# Tuning a minibinder against peptide deformylase

The target was bacterial peptide deformylase.

Target sequence: MNQTSDAYTIAQLGHAVLREVASEVDNIHSDECQQLIKTMMLAVEEAGGVGIAAPQIHHSLRIFIICSKPNARYPDAPLMRPTAIINPEILHCSNEKTKGWEGCLSVPSLRGLVPRHDQITVRYYDQQGELQQKELTGFIARIFQHELDHLNGLTFIDQVETTRDLISEVEWYRQFAAAQS

Starting binder: MTKEEALNFLVRQMSEQVKNLAIFNDDEEDFEEAAKVEVETYRRIPKKSKVKITIEELKKAYEKYIEENNFSDEEKEERYEFLEKVLELLEQ

All structures and effects on binding described here were computed, not measured.

## 1. Gln17→Glu/Asp30→Ala

The interaction made by the Gln17→Glu/Asp30→Ala mutant was predicted to be far weaker than that of the starting binder, the first working design. In the binder's first helix, Gln17 had rested against target Leu79 and hydrogen-bonded to its backbone. In the second, Asp30 had formed a salt bridge with target Arg81. Glutamate lacks glutamine's hydrogen-bond donor and alanine has no charge, so either could explain why no reliable complex emerged.

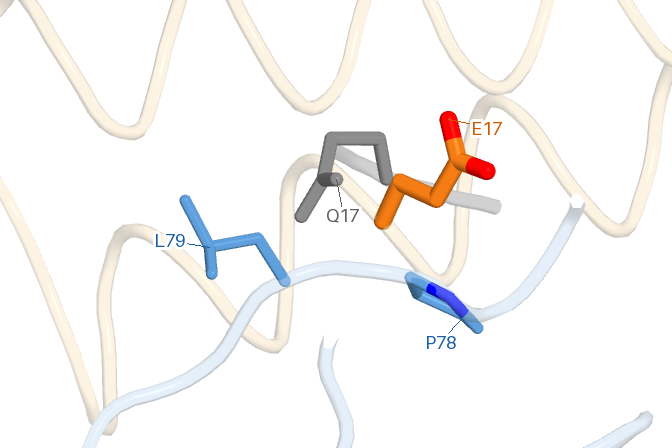
Gln17→Glu beside target Pro78 and Leu79, with the old side chain gray, the new one orange and target residues blue. Only one of the repeated predictions is pictured each time, with dashes for its possible hydrogen bonds; the text goes by what most predictions agree on, which may be fewer bonds.

## 2. Lys19→Val/Asp30→His/Ala34→Pro

Predicted affinity following Lys19→Val/Asp30→His/Ala34→Pro turned out much lower, and the binding position became uncertain. The binder's Lys19 had only grazed target Glu135 and Thr137, as Ala34 had grazed target Leu79. Histidine cannot replace aspartate's negative charge opposite target Arg81, and proline may have distorted the second helix.

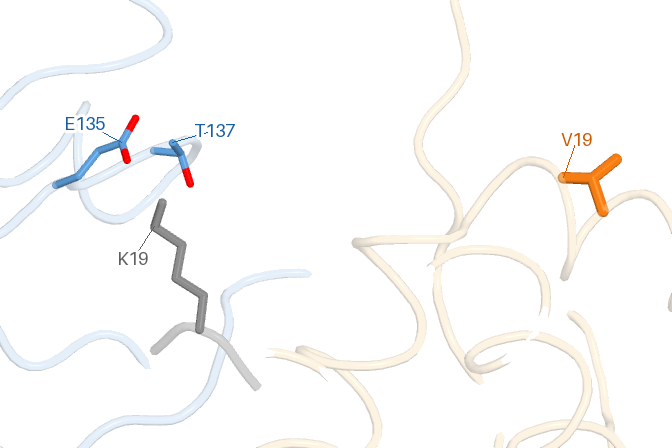
Lys19→Val near target Glu135 and Thr137, with the mutant overlaid on the earlier design's pose.

## 3. Gln17→Met/Ile45→Tyr

The Gln17→Met/Ile45→Tyr mutant was expected to lose much of its affinity. Methionine is about as long as glutamine but cannot reproduce its hydrogen bond to the target's Leu79 backbone. Tyrosine also added bulk to the second helix, where Ile45 had just brushed target Asp76. With no dependable structure, the cause remained open.

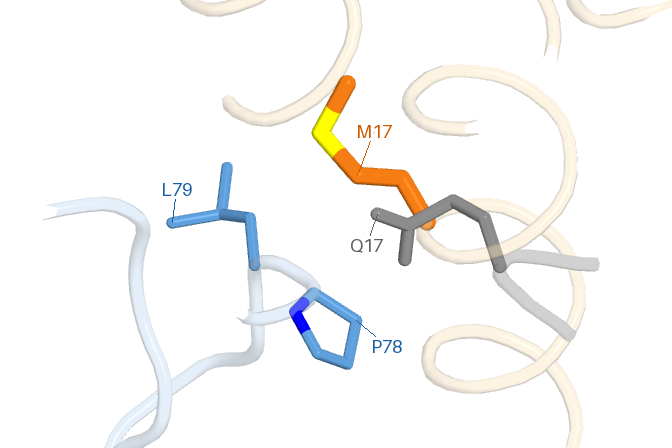
Gln17→Met next to target Pro78 and Leu79.

## 4. Glu16→Asn/Phe24→Tyr/Arg44→His

For Glu16→Asn/Phe24→Tyr/Arg44→His, the computed call was that binding fell steeply. The binder's Glu16 had hydrogen-bonded to target Thr137, while Phe24 lay against a largely nonpolar patch of target Met80, Thr83, Leu136 and Ile140. Binder Arg44 had a salt bridge to target Asp76, plus packing and a hydrogen bond at target Pro75. Shortening two polar side chains and bringing a hydroxyl to that patch could all have contributed, but the mutant found no clear placement.

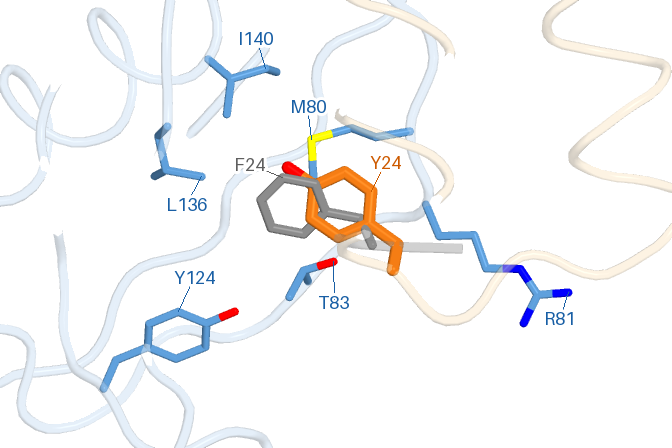
Phe24→Tyr among target Met80, Thr83, Leu136 and Ile140, superimposed on the earlier design's pose.

## 5. Gln17→Lys/Asn25→Asp/Ile45→Gln

The modelled interaction of Gln17→Lys/Asn25→Asp/Ile45→Gln lost a great deal of strength against the working design, and its geometry was unreliable. The binder's loop residue Asn25 had only skimmed target Leu79, Met80 and Arg81, and Ile45 was similarly peripheral. Suspicion therefore fell on position 17, where lysine's charged tip may be a poor stand-in for an amide bonded to the target backbone.

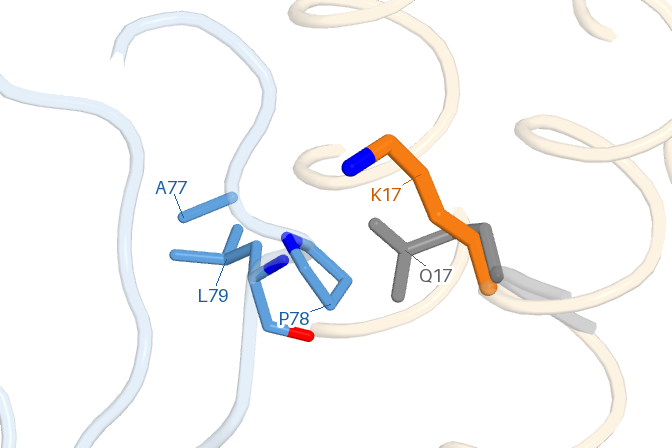
Gln17→Lys by target Ala77, Pro78 and Leu79, shown in the earlier design's pose.

## 6. Gln17→Phe/Phe24→Ile

Computed affinity after Gln17→Phe/Phe24→Ile was far lower. Phenylalanine at binder position 17 cannot make the hydrogen bond to target Leu79, and the smaller, branched isoleucine at 24 might cover less of the patch around target Met80 and Leu136. Both are hydrophobic, yet together they yielded no convincing complex.

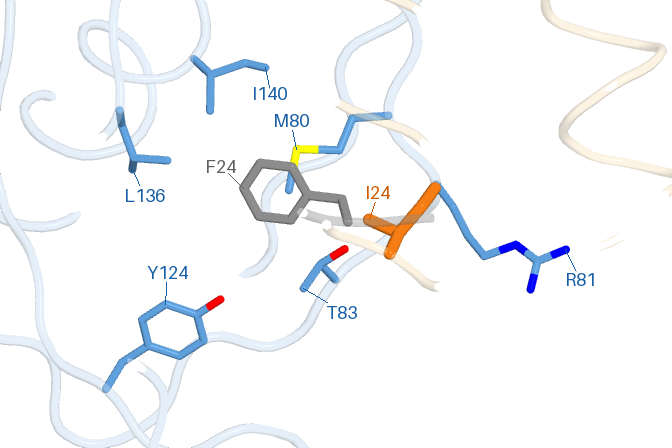
Phe24→Ile facing target Met80, Thr83, Leu136 and Ile140.

## 7. Phe9→Met/Asn25→Pro/Asp27→Glu

The Phe9→Met/Asn25→Pro/Asp27→Glu mutant was predicted to lose affinity heavily, and could not be placed with confidence. Binder Phe9 had leaned on target Asp76, while Asp27, in the loop between the first two helices, had paired with target Arg81. Glutamate kept that charge but lengthened the side chain, and proline restricts the backbone. An altered loop shape was one possible explanation, and the missing ring at position 9 another.

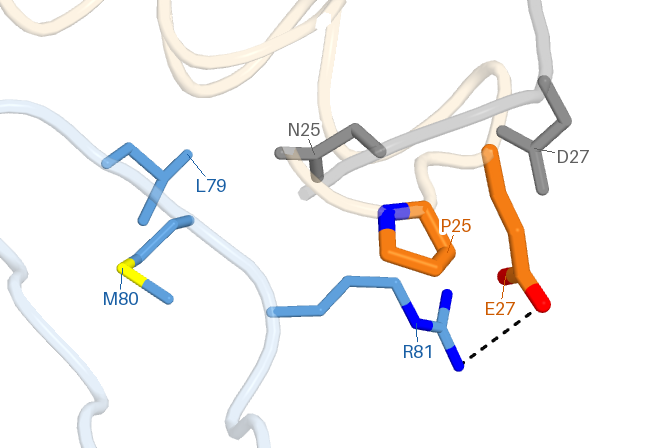
Asp27→Glu and Asn25→Pro alongside target Leu79, Met80 and Arg81.

## 8. Asn20→His/Lys48→Leu

The prediction for Asn20→His/Lys48→Leu was that binding dropped sharply, with no settled arrangement of the two chains. The binder's Asn20 had been in faint contact with target Pro78 and Ile140, where a histidine ring may have been too large. Leucine also removed the amino group with which binder Lys48 could hydrogen-bond to Gln180, near the target's C-terminus.

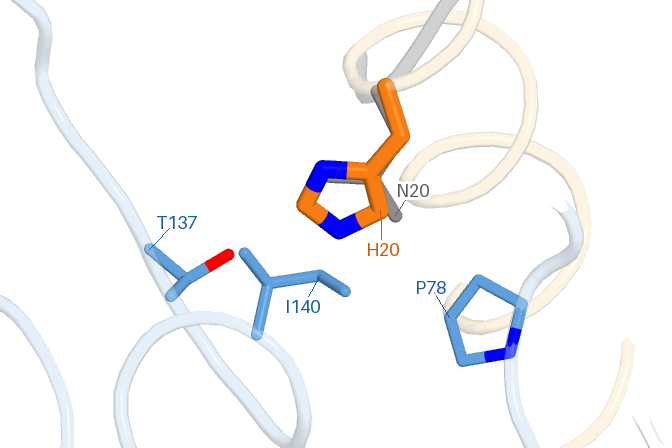
Asn20→His near target Pro78, Thr137 and Ile140.

## 9. Asn20→Lys/Ile23→Phe

The interaction of the Asn20→Lys/Ile23→Phe mutant was computed to be much weaker than the working design's. Binder Ile23 had sat against Lys134 and Leu136 on a target strand. Both substitutions enlarged the same face of the first helix, and lysine brought a charge toward the nonpolar target residues Pro78 and Ile140. Crowding was plausible, though the modelled complex was too uncertain to show it.

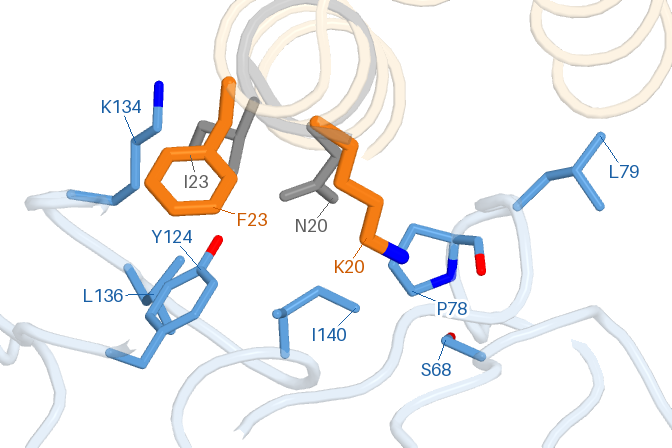
Ile23→Phe and Asn20→Lys mapped onto the earlier design's pose, near target Pro78, Lys134, Leu136 and Ile140.

## 10. Ile23→Ser/Asp27→Ser/Lys48→Glu

Expected affinity following Ile23→Ser/Asp27→Ser/Lys48→Glu came out far lower, again without a trustworthy structure. The binder now had a polar group beside target Leu136, one less acid for target Arg81, and a reversed charge opposite target Gln180. The lost salt bridge may have mattered, but the three effects could not be separated.

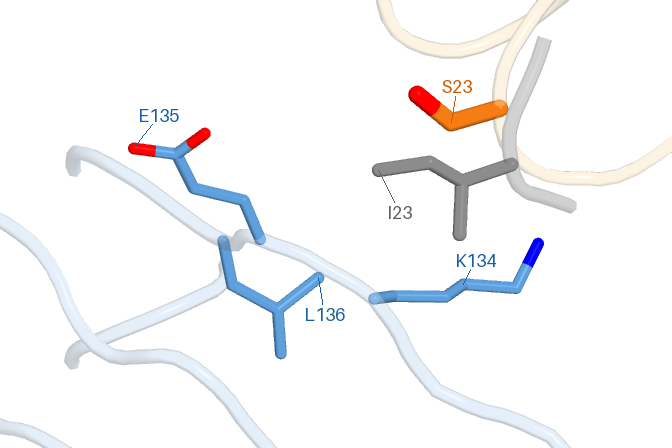
Ile23→Ser beside target Lys134, Glu135 and Leu136.

## 11. Asn20→Thr/Ile23→Ala

The Asn20→Thr/Ile23→Ala mutant was predicted to gain affinity, and became the working design. Where Asn20 had made only glancing contact, binder Thr20 nestled against target Pro78, Met80 and Ile140. Ala23 gave up isoleucine's packing but made a backbone hydrogen bond to target Lys134. Nearby, binder Gln17 picked up contact with target Pro78, and Lys19 settled against target Glu135 and Thr137.

Threonine's methyl group suits a nonpolar surface, and both new residues are compact and compatible with close packing. Together they may have let the helix seat more snugly, though neither was tested alone.

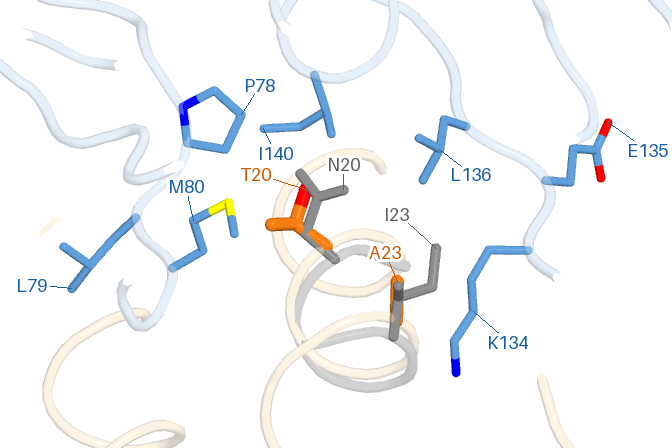
Asn20→Thr and Ile23→Ala against target Pro78, Met80, Lys134, Leu136 and Ile140.

## 12. Asn8→Asp/Val11→Ser/Lys52→Glu

For Asn8→Asp/Val11→Ser/Lys52→Glu, the computed verdict was that binding went up, so all three substitutions joined the working design. Positions 8 and 11 lie in the binder's first helix and 52 in a loop. None touched the target consistently before or after, so their contacts did not explain the gain. An indirect effect of the more negative charge was conceivable.

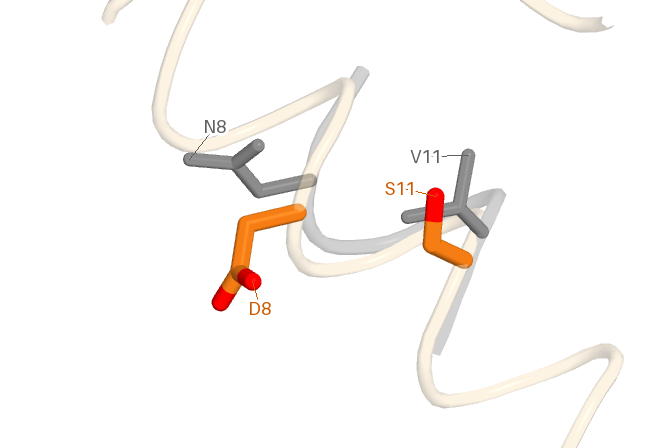
Asn8→Asp and Val11→Ser, with no target residue near enough to draw.

## 13. Gln13→Asn/Ala34→Met/Val37→Tyr

The predicted interaction of Gln13→Asn/Ala34→Met/Val37→Tyr was far weaker than that of the working design, which was kept. Binder Asn13 preserved glutamine's hydrogen bond to the target's Asp76 backbone, and Tyr37 lay against target Pro70 and Leu79, as valine had. Binder Met34 and Glu33 gained packing with target Leu79, and Phe24 reached target Lys134.

Binder Gln17, however, lost its packing against that same leucine. The bulkier second helix may have disturbed the first helix's fit, a reminder that new contacts need not improve an interface.

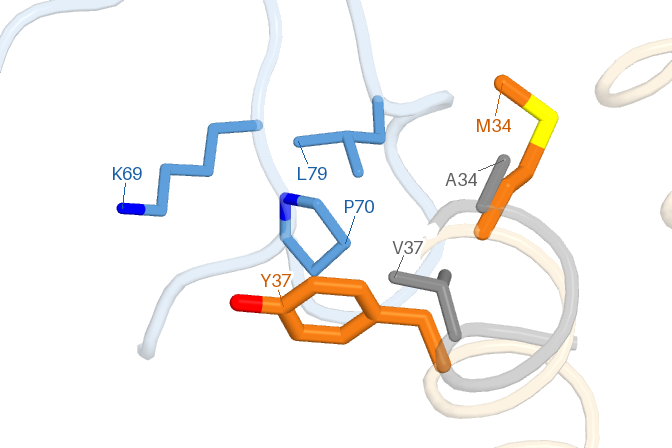
Val37→Tyr and Ala34→Met around target Lys69, Pro70 and Leu79.

## 14. Gln17→Tyr/Asn25→Trp

Modelled affinity following Gln17→Tyr/Asn25→Trp turned out much lower, with no credible binding position. In the working design, Gln17 fitted against target Pro78 and Leu79 while bonding to the latter's backbone, and Asn25 rested on target Arg81. Large aromatic rings probably could not reproduce the fit of these slimmer amides.

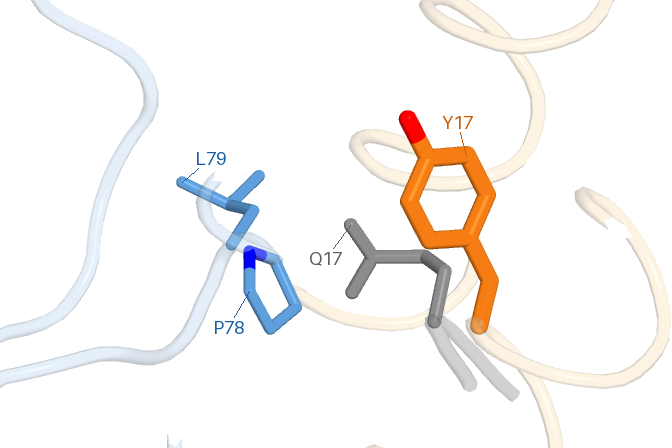
Gln17→Tyr next to target Pro78 and Leu79.

## 15. Glu16→Arg/Thr20→Val/Phe24→Arg

The Glu16→Arg/Thr20→Val/Phe24→Arg mutant was expected to bind far more weakly, and gave no well-defined complex. Valine resembles threonine in shape, making it the mildest change. Arginine reversed the binder's charge beside target Thr137 and replaced the ring on the target's Met80, Leu136 and Ile140 patch with a charged group. That last mismatch seemed the likeliest cause, although it was not isolated.

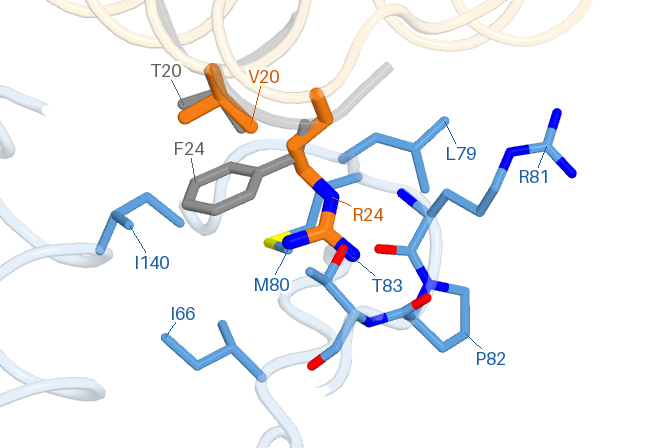
Phe24→Arg and Thr20→Val near target Met80, Thr83 and Ile140, overlaid on the earlier design's pose.

## The final design

The best design was mutant 12, carrying Asn8→Asp/Val11→Ser/Asn20→Thr/Ile23→Ala/Lys52→Glu. It was predicted to bind far better than the starting binder, with a confidently modelled interface.

Final binder: MTKEEALDFLSRQMSEQVKTLAAFNDDEEDFEEAAKVEVETYRRIPKKSKVEITIEELKKAYEKYIEENNFSDEEKEERYEFLEKVLELLEQ

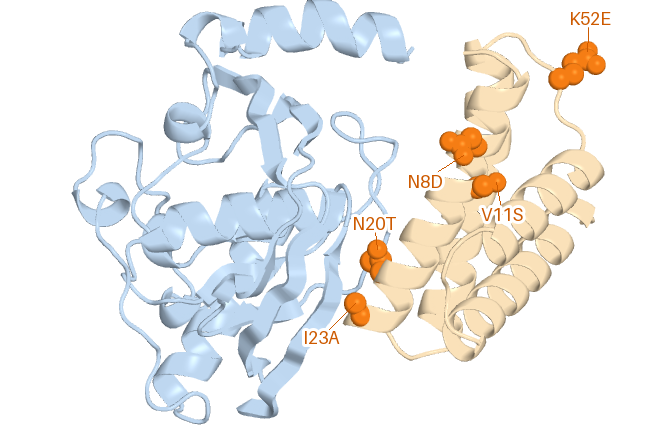
The final complex, with the target pale blue, the binder pale orange and side chains that differ from the start as orange spheres.

## What this target wants

The predictions favored a closely seated first helix. On the binder, that meant Phe24 covering target Met80, Thr83, Leu136 and Ile140, compact Thr20 against target Pro78, Met80 and Ile140, and a small alanine at 23. They also favored keeping Gln17, whose amide met the target's Leu79 backbone. Every mutant that replaced it fared far worse, though always with other substitutions present.

Around this core, the favored design matched charges: binder Asp27 and Asp30 with target Arg81, binder Arg44 with target Asp76, and binder Lys19 with target Glu135. Binder Gln13 and Glu16 supplied hydrogen bonds to target Asp76 and Thr137, respectively, while binder Phe9 packed against target Asp76 and Val37 against target Pro70 and Leu79. The starting contact between binder Lys48 and target Gln180 did not persist.

Judged only in combination, the changes the predictions disfavored were larger side chains at binder positions 20 and 23, replacing Phe24, altering the acids facing target Arg81, proline at 25 or 34, and extra bulk around target Leu79.